# Fitting a minibinder around a phenylalanine on HypA

A phenylalanine projects from a helix of HypA, a hydrogenase maturation factor from Actinoplanes xinjiangensis, with a histidine one turn before it and a leucine one turn after. Here a 77-residue minibinder is mutated against that surface. All structures and binding effects are computed, not measured.

The target sequence: MHELAIAENIVDTVCTRAAGRPVRRVILRIGALTAVLPDHMRFCFELAATGTAAHGAALDLDLRPAVVFCRTCRIEQRLPDRIPLCPCGSADVTVTTGRELDIIAMETA

The starting binder: QFIGPEDLDEEVIREFFPDDPELAEIVLEAMRKKRLPGMKYDPETNTAILKFGKPGAKPSEYYEVRAPLKKPPAAAQ

Predicted complex (target, then binder):
Amino acid sequence: MHELAIAENIVDTVCTRAAGRPVRRVILRIGALTAVLPDHMRFCFELAATGTAAHGAALDLDLRPAVVFCRTCRIEQRLPDRIPLCPCGSADVTVTTGRELDIIAMETA
Amino acid sequence: QFIGPEDLDEEVIREFFPDDPELAEIVLEAMRKKRLPGMKYDPETNTAILKFGKPGAKPSEYYEVRAPLKKPPAAAQ
């Protein structure tokens, strides 16, 4: 996982959308299956934002759990350990939530 | 206590962040992209001060990012 590169892409996106206005706040949705650690993402965002319109912007994180649907058991399961396997042992699962990495909202000056 | 690009290497960075090797990897990535012209240690606050900038930036163009540490780093003598 390259958190700094991810943060750089996020900053580029929000700065483009701000169209020259300062960015004050960004809300970022992060799924549990991304292996992105919240504190590391905050640090990378601060680094990536230096020298841009997003410098000093607040970063709020919307953390989403890992949930799968098991086609073998035909049930939906919240995963505690981020391994996309049903507790029954099946790998025949569909990830319902947990892979998100999306900019949900931003505030500009 | 400024550590410039001639003295800044992987060993120094890992010695600054011994309790968080993933943070060390982030800082190393910034160094490899030539975005980390230097760093220094503030012993009064036990804080790593990262000097961050575009490749070829002058010192007047650097930004500071502060990373509080849990322990004094072995590399900061």

That phenylalanine is Phe43. The binder meets it with Leu23, Ile26 and Val27 from helix 2, Leu50 from strand 2 and Val65 from strand 3. Nearby, binder Asp20 and Glu22 hydrogen-bond to target His40, while binder Lys33 and Arg35 form salt bridges with target Glu8.

Every mutation is in the binder, and each variant is compared with the parent sequence, the best design up to that point.

## Leu23Gln + Glu29Tyr

What happens when helix 2 takes a glutamine and a tyrosine? The variant ranks lower. In the parent sequence, Leu23 rests against target Phe43 and Glu29 against target Leu4. A polar amide may suit Phe43 poorly, but the variant cannot be placed reliably, so its contacts are unknown.

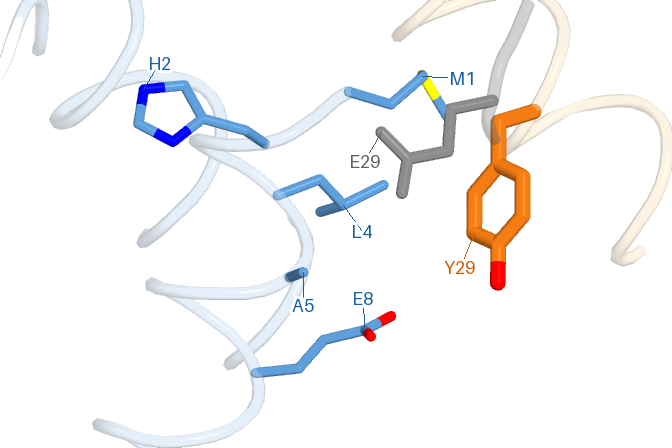
Glu29Tyr near target His2, Leu4 and Glu8, with the old side chain gray, the new one orange and target residues blue. Only one of the repeated predictions is pictured each time, with dashes for its possible hydrogen bonds; the text follows the consensus of the predictions, so the two can differ.

## Tyr63Thr

Can threonine stand in for tyrosine on strand 3? This mutation is expected to hurt. Tyr63 spans target Thr50, Gly51 and His55. Threonine keeps a hydroxyl but is probably too short to cover that patch, although the model offers no dependable pose to check.

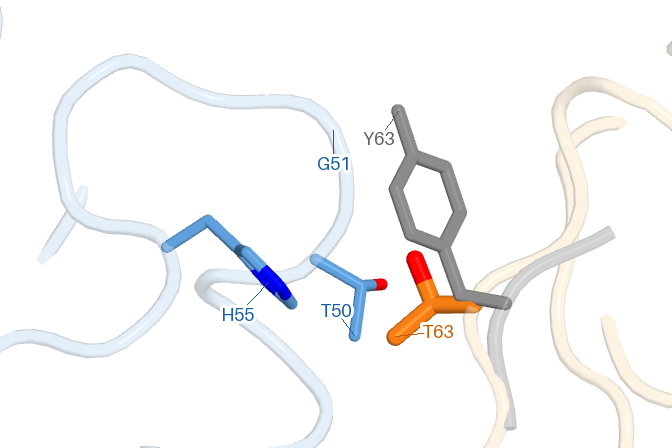
Tyr63Thr overlaid on the parent's pose, beside target Thr50, Gly51 and His55.

## Glu22His + Leu23Met

How do histidine and methionine fare side by side on helix 2? They come out ahead in the prediction and enter the parent sequence. Where Glu22 hydrogen-bonds to target His40, His22 lies against target Met1, Glu3 and His40 and hydrogen-bonds to Glu3. Met23 keeps the contact with target Phe43. Removing a negative charge near Glu3 plausibly helps, though this variant cannot separate the two mutations.

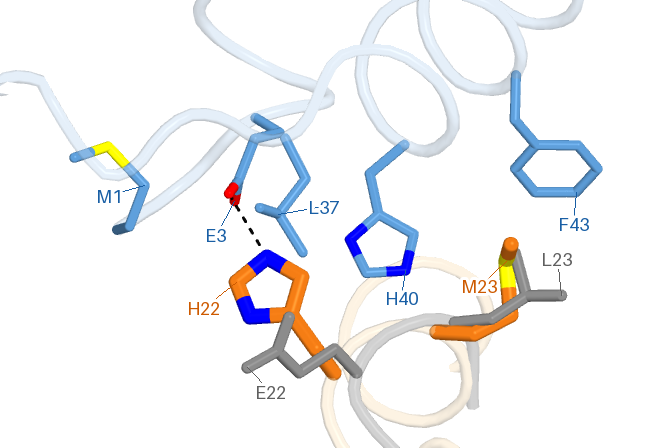
Glu22His + Leu23Met with target Met1, Glu3, His40 and Phe43.

## His22Ala + Val65Leu

What if position 22 shrinks while 65 grows? The pair ranks worse, and its placement is uncertain. Alanine cannot supply histidine's hydrogen bond to target Glu3, and leucine reshapes a side chain that sits against target Phe43, Glu46 and Leu47. Either could be responsible.

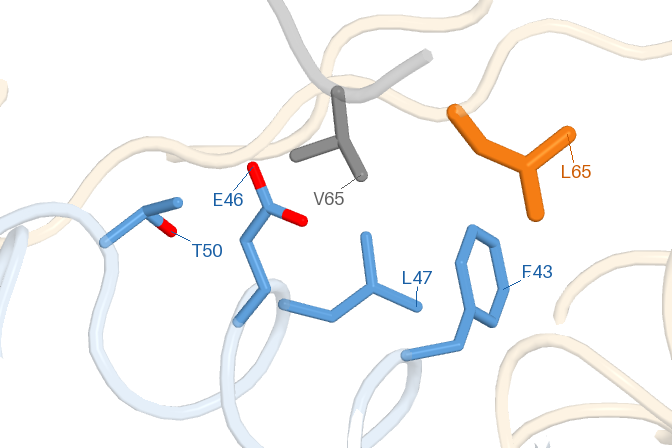
Val65Leu overlaid on the parent's pose, near target Phe43, Glu46 and Leu47.

## Ala30Phe + Leu50Met + Val65Lys

How do three longer side chains fit? The variant falls far behind in the prediction, with no trustworthy pose. Ala30, on helix 2, only grazes target Leu4, while Leu50 and Val65 both meet target Phe43. A bulky ring may crowd the interface, and lysine may bring charge into a greasy patch.

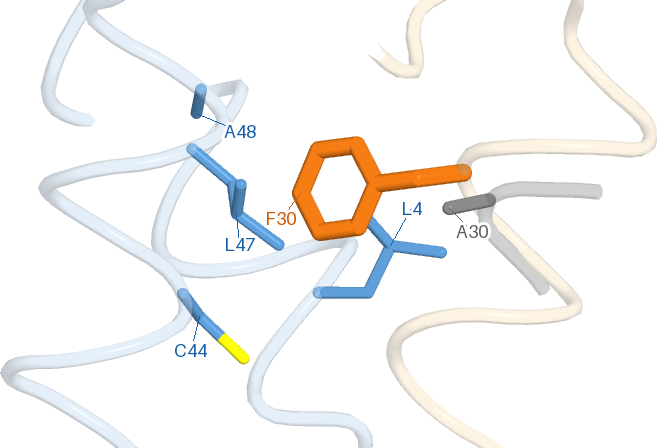
Ala30Phe among target Leu4, Cys44, Leu47 and Ala48.

## Ala30His + Lys33Tyr + Tyr63Leu

What about adding rings to helix 2 and taking one from strand 3? This combination ranks lower. Tyrosine cannot reproduce Lys33's salt bridge to target Glu8, and leucine has less reach than Tyr63 toward target His55. These are inferences, since the new interface is unresolved.

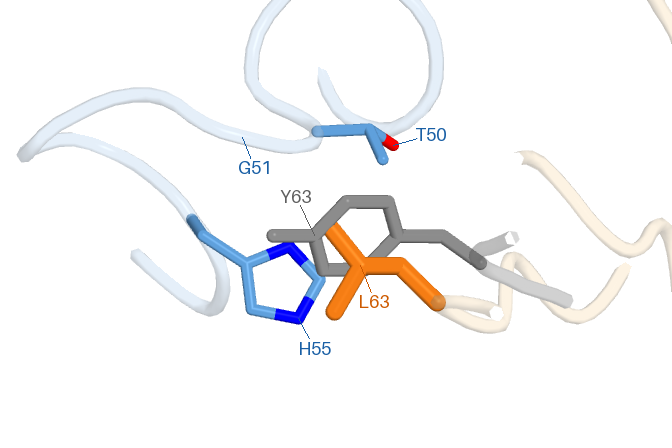
Tyr63Leu beside target Thr50, Gly51 and His55.

## Val27Ala + Lys33Ala

What does trimming two helix positions to alanine do? The design ranks far worse and finds no convincing position on HypA. The mutations remove carbon that touches target Phe43 and a charge that pairs with target Glu8, so both kinds of interaction may suffer.

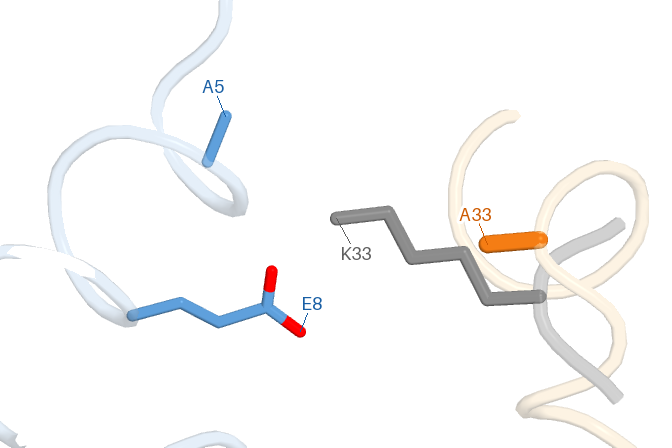
Lys33Ala near target Ala5 and Glu8.

## Asp20Glu + His22Tyr + Glu29Asp

Do chemically similar replacements make a difference? Together these are expected to hurt badly. In the parent sequence, loop residue Asp20 hydrogen-bonds to target His40, His22 does so to target Glu3, and Glu29 touches target Leu4. Changing side-chain length could misalign those bonds, but the modelled pose is too doubtful to tell.

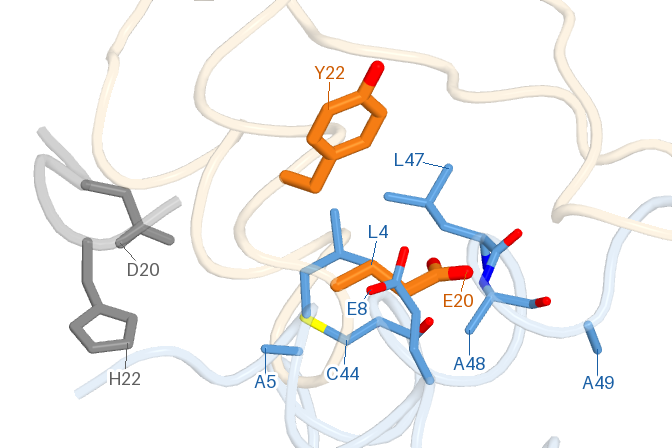
Asp20Glu + His22Tyr overlaid on the parent's pose, with target residues including Leu4, Glu8, Cys44 and Leu47.

## Lys51Leu

Does swapping lysine for leucine on strand 2 matter? The variant ranks higher and becomes the parent sequence. Neither residue makes a lasting contact with HypA, and binder Val27 loses its contact with target Phe43, so the interface does not explain the gain. An effect on the binder's own fold is possible.

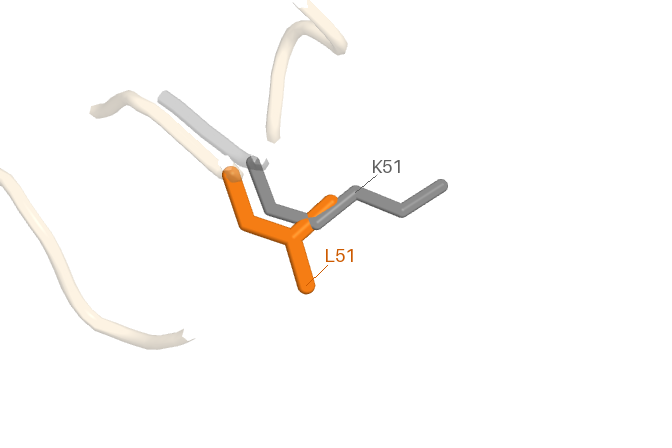
Lys51Leu, with no target residue close enough to draw.

## Met23Gln + Arg66Lys + Ala67Gly

How does glutamine at 23 combine with two strand 3 mutations? The result ranks far lower. Gln23 still meets target Phe43 but loses methionine's contact with target His40. Gly67 gives up alanine's contact with Phe43, which Lys66, like arginine, only brushes. Binder Val27 regains its contact with that ring, but apparently cannot offset the lost nonpolar surface.

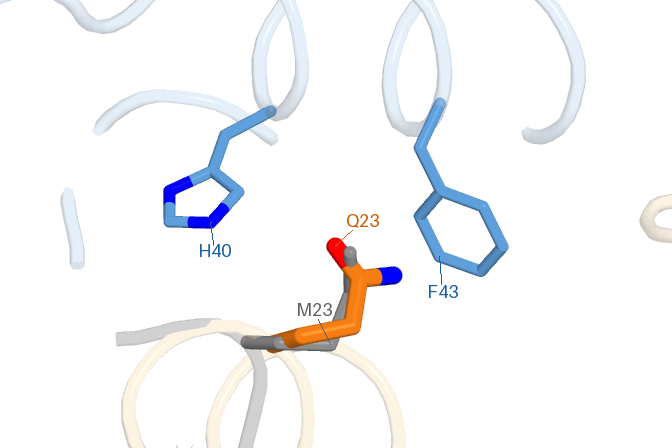
Met23Gln beside target His40 and Phe43.

## Ala30Val + Leu50Val + Val65Ile

What comes of resizing three nonpolar side chains? The variant ranks better, and all three carry forward. Position 30 shifts its light touch from target Leu4 to Leu47. Val50 keeps target Phe43 but lets go of Leu47, while Ile65 retains target Phe43, Glu46 and Leu47.

Elsewhere, binder Asp20 and Val27 settle against target His40 and Phe43 respectively, binder Arg35 loses its salt bridge, and binder Tyr63 leaves target Gly51. The overall fit may be snugger, but no single mutation can be credited.

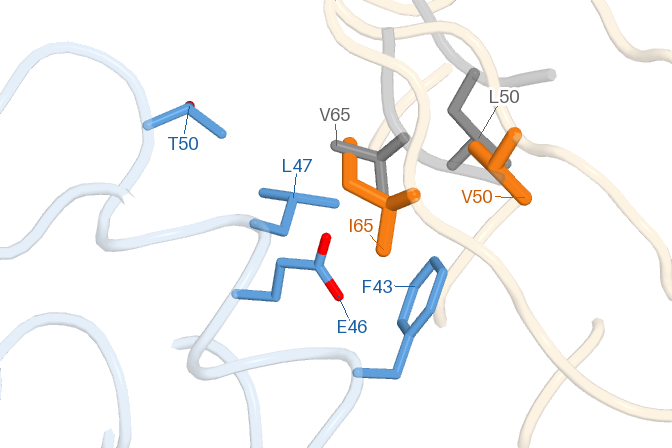
Leu50Val + Val65Ile with target Phe43, Glu46, Leu47 and Thr50.

## Met23Leu

What if position 23 returns to leucine? The reversal comes out behind in the prediction. Both residues touch target His40 and Phe43, so the contacts leave the difference unexplained. Methionine's flexible, unbranched chain may fit those rings more comfortably.

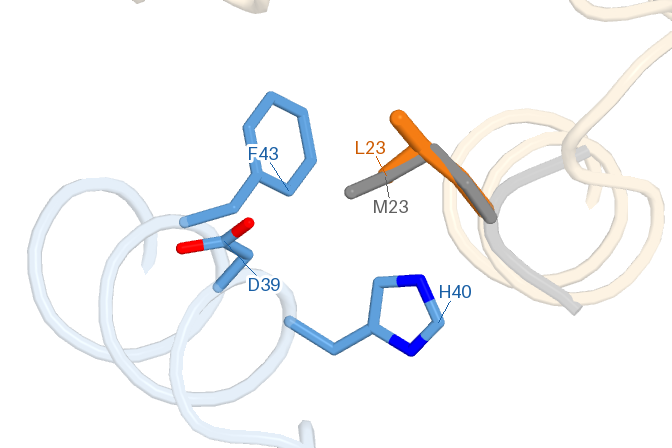
Met23Leu near target Asp39, His40 and Phe43.

## Asp20Phe + Glu29Gln + Glu64Pro

How does the binder fare with three acids replaced? It ranks far worse, without a credible docking arrangement. Phenylalanine cannot make Asp20's hydrogen bond to target His40, and glutamine may alter Glu29's bond to target His2. Glu64 only skims target Glu46, but proline lacks a backbone NH and could distort strand 3.

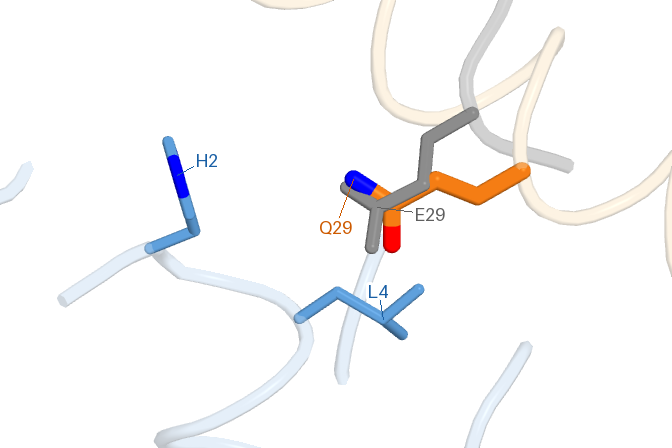
Glu29Gln beside target His2 and Leu4.

## Glu29Ile + Glu64Arg

What about isoleucine and arginine at two of those positions? They are expected to hurt. Ile29 loses the hydrogen bond to target His2 and most of the contact with target Leu4, which may explain the drop. Arg64 could in principle pair with target Glu46, but only grazes it.

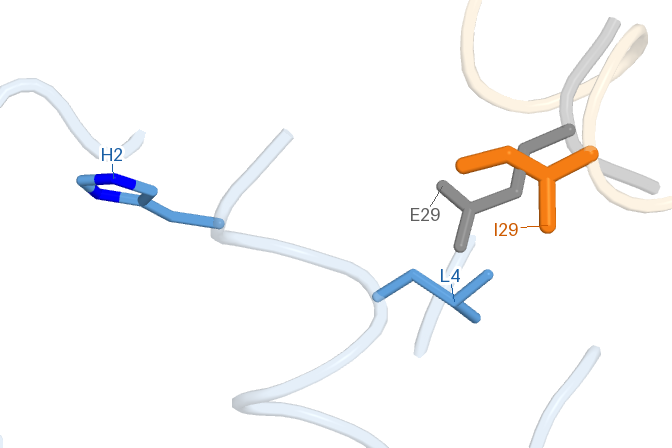
Glu29Ile with target His2 and Leu4.

## Lys33Arg + Phe52His

What do arginine on helix 2 and histidine on strand 2 bring? The pair ranks higher and joins the parent sequence. Lys33 by now hardly reaches target Leu4 and Glu8, whereas Arg33 lies against the first and forms a salt bridge with the second. Phe52 rests on target Leu47 and Thr50. His52 stays against Leu47 and hydrogen-bonds to its backbone and to Thr50. Binder Tyr63 also regains target Gly51. The added polar interactions suggest that either mutation could contribute.

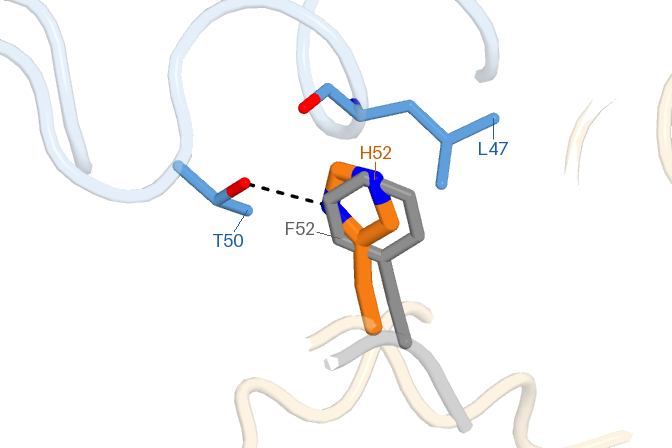
Phe52His beside target Leu47 and Thr50.

## Met23Val + Glu25Met + Arg33Asn

How does helix 2 respond to three mutations at once? The variant comes out far behind in the prediction. Val23 keeps target Phe43 but loses His40, Met25 has less contact than glutamate with target Met1, and Asn33 leaves target Leu4 and Glu8. Binder His22 and Val50 also lose close packing with target Glu3 and Phe43 respectively. Shorter side chains at 23 and 33 may lack the necessary reach.

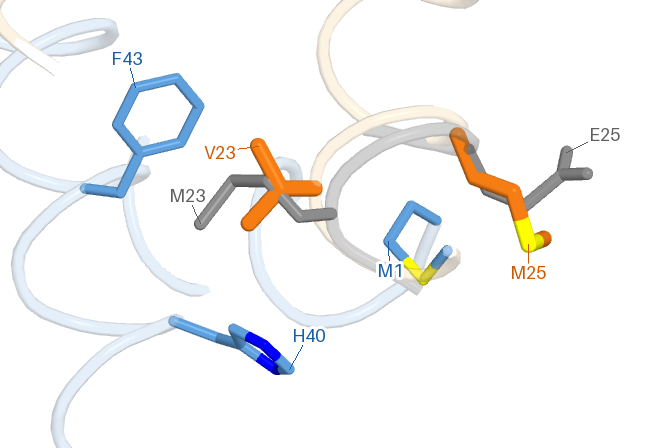
Met23Val + Glu25Met near target Met1, His40 and Phe43.

## Arg35Leu + Tyr63Gln

What follows from leucine in a loop and glutamine on strand 3? The variant ranks lower. Leu35 loses arginine's faint contact with target Thr50. Gln63 still touches target Thr50 and His55 and hydrogen-bonds to His55, but gives up tyrosine's contact and backbone hydrogen bond with target Gly51. Binder His52 trades its hydrogen bond to Thr50 for simple contact. The new bond seems not to repay those losses.

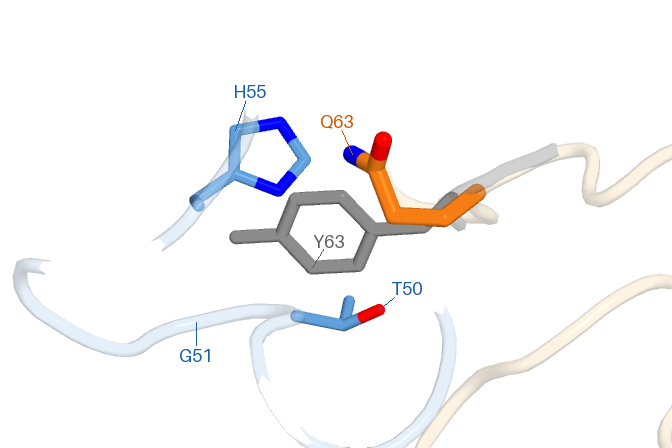
Tyr63Gln with target Thr50, Gly51 and His55.

## Phe2Trp + Arg35Leu + Tyr63Gln

Does adding tryptophan near the binder's N-terminus change the picture? This variant ranks far worse than the parent sequence. The previous variant's contact changes recur, and neither residue at loop position 2 steadily touches HypA. Phe2Trp appears to add a cost that the contacts do not explain.

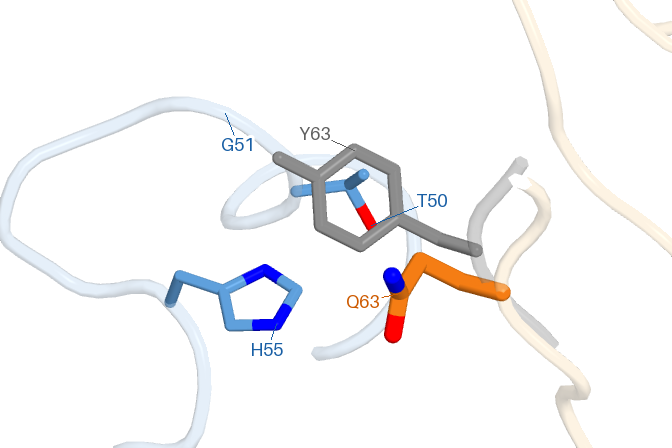
Tyr63Gln in this variant, beside target Thr50, Gly51 and His55.

## What HypA wants from a binder

The best design is the Lys33Arg + Phe52His variant, which also inherits Glu22His + Leu23Met + Ala30Val + Leu50Val + Lys51Leu + Val65Ile. It ranks far better than the start, and its interface is predicted with confidence.

Its sequence: QFIGPEDLDEEVIREFFPDDPHMAEIVLEVMRRKRLPGMKYDPETNTAIVLHGKPGAKPSEYYEIRAPLKKPPAAAQ

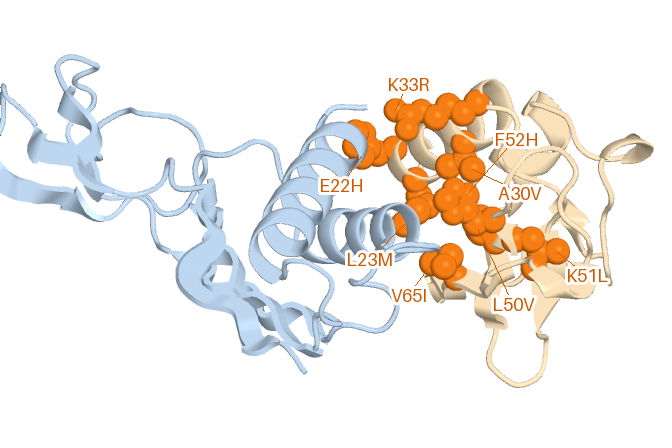
The final complex, with the target pale blue, the binder pale orange and side chains that differ from the start as orange spheres.

The predictions favor a nonpolar cradle for target Phe43, built from binder Met23, Ile26, Val27, Val50, Ile65 and Ala67, with Val30 and Ile65 covering target Leu47. Single mutations support methionine over leucine at 23, tyrosine over threonine at 63 and, away from the interface, leucine over lysine at 51. The other preferences rest on grouped mutations and modelled contacts.

Around that center, they favor side chains that combine close packing with a polar interaction. Binder Asp20 pairs with target His40, His22 with target Glu3, and Arg33 with target Glu8. Binder His52 bonds to target Thr50 and the Leu47 backbone, and binder Tyr63 to the backbone of target Gly51.

The predictions disfavor variants that put glutamine at binder position 23 or lysine at 65, add a ring at 30, shorten 33 or 63, or replace Asp20, His22 or Glu29. For this site, they point to a closely fitted greasy center and a polar rim with enough reach to meet its partners.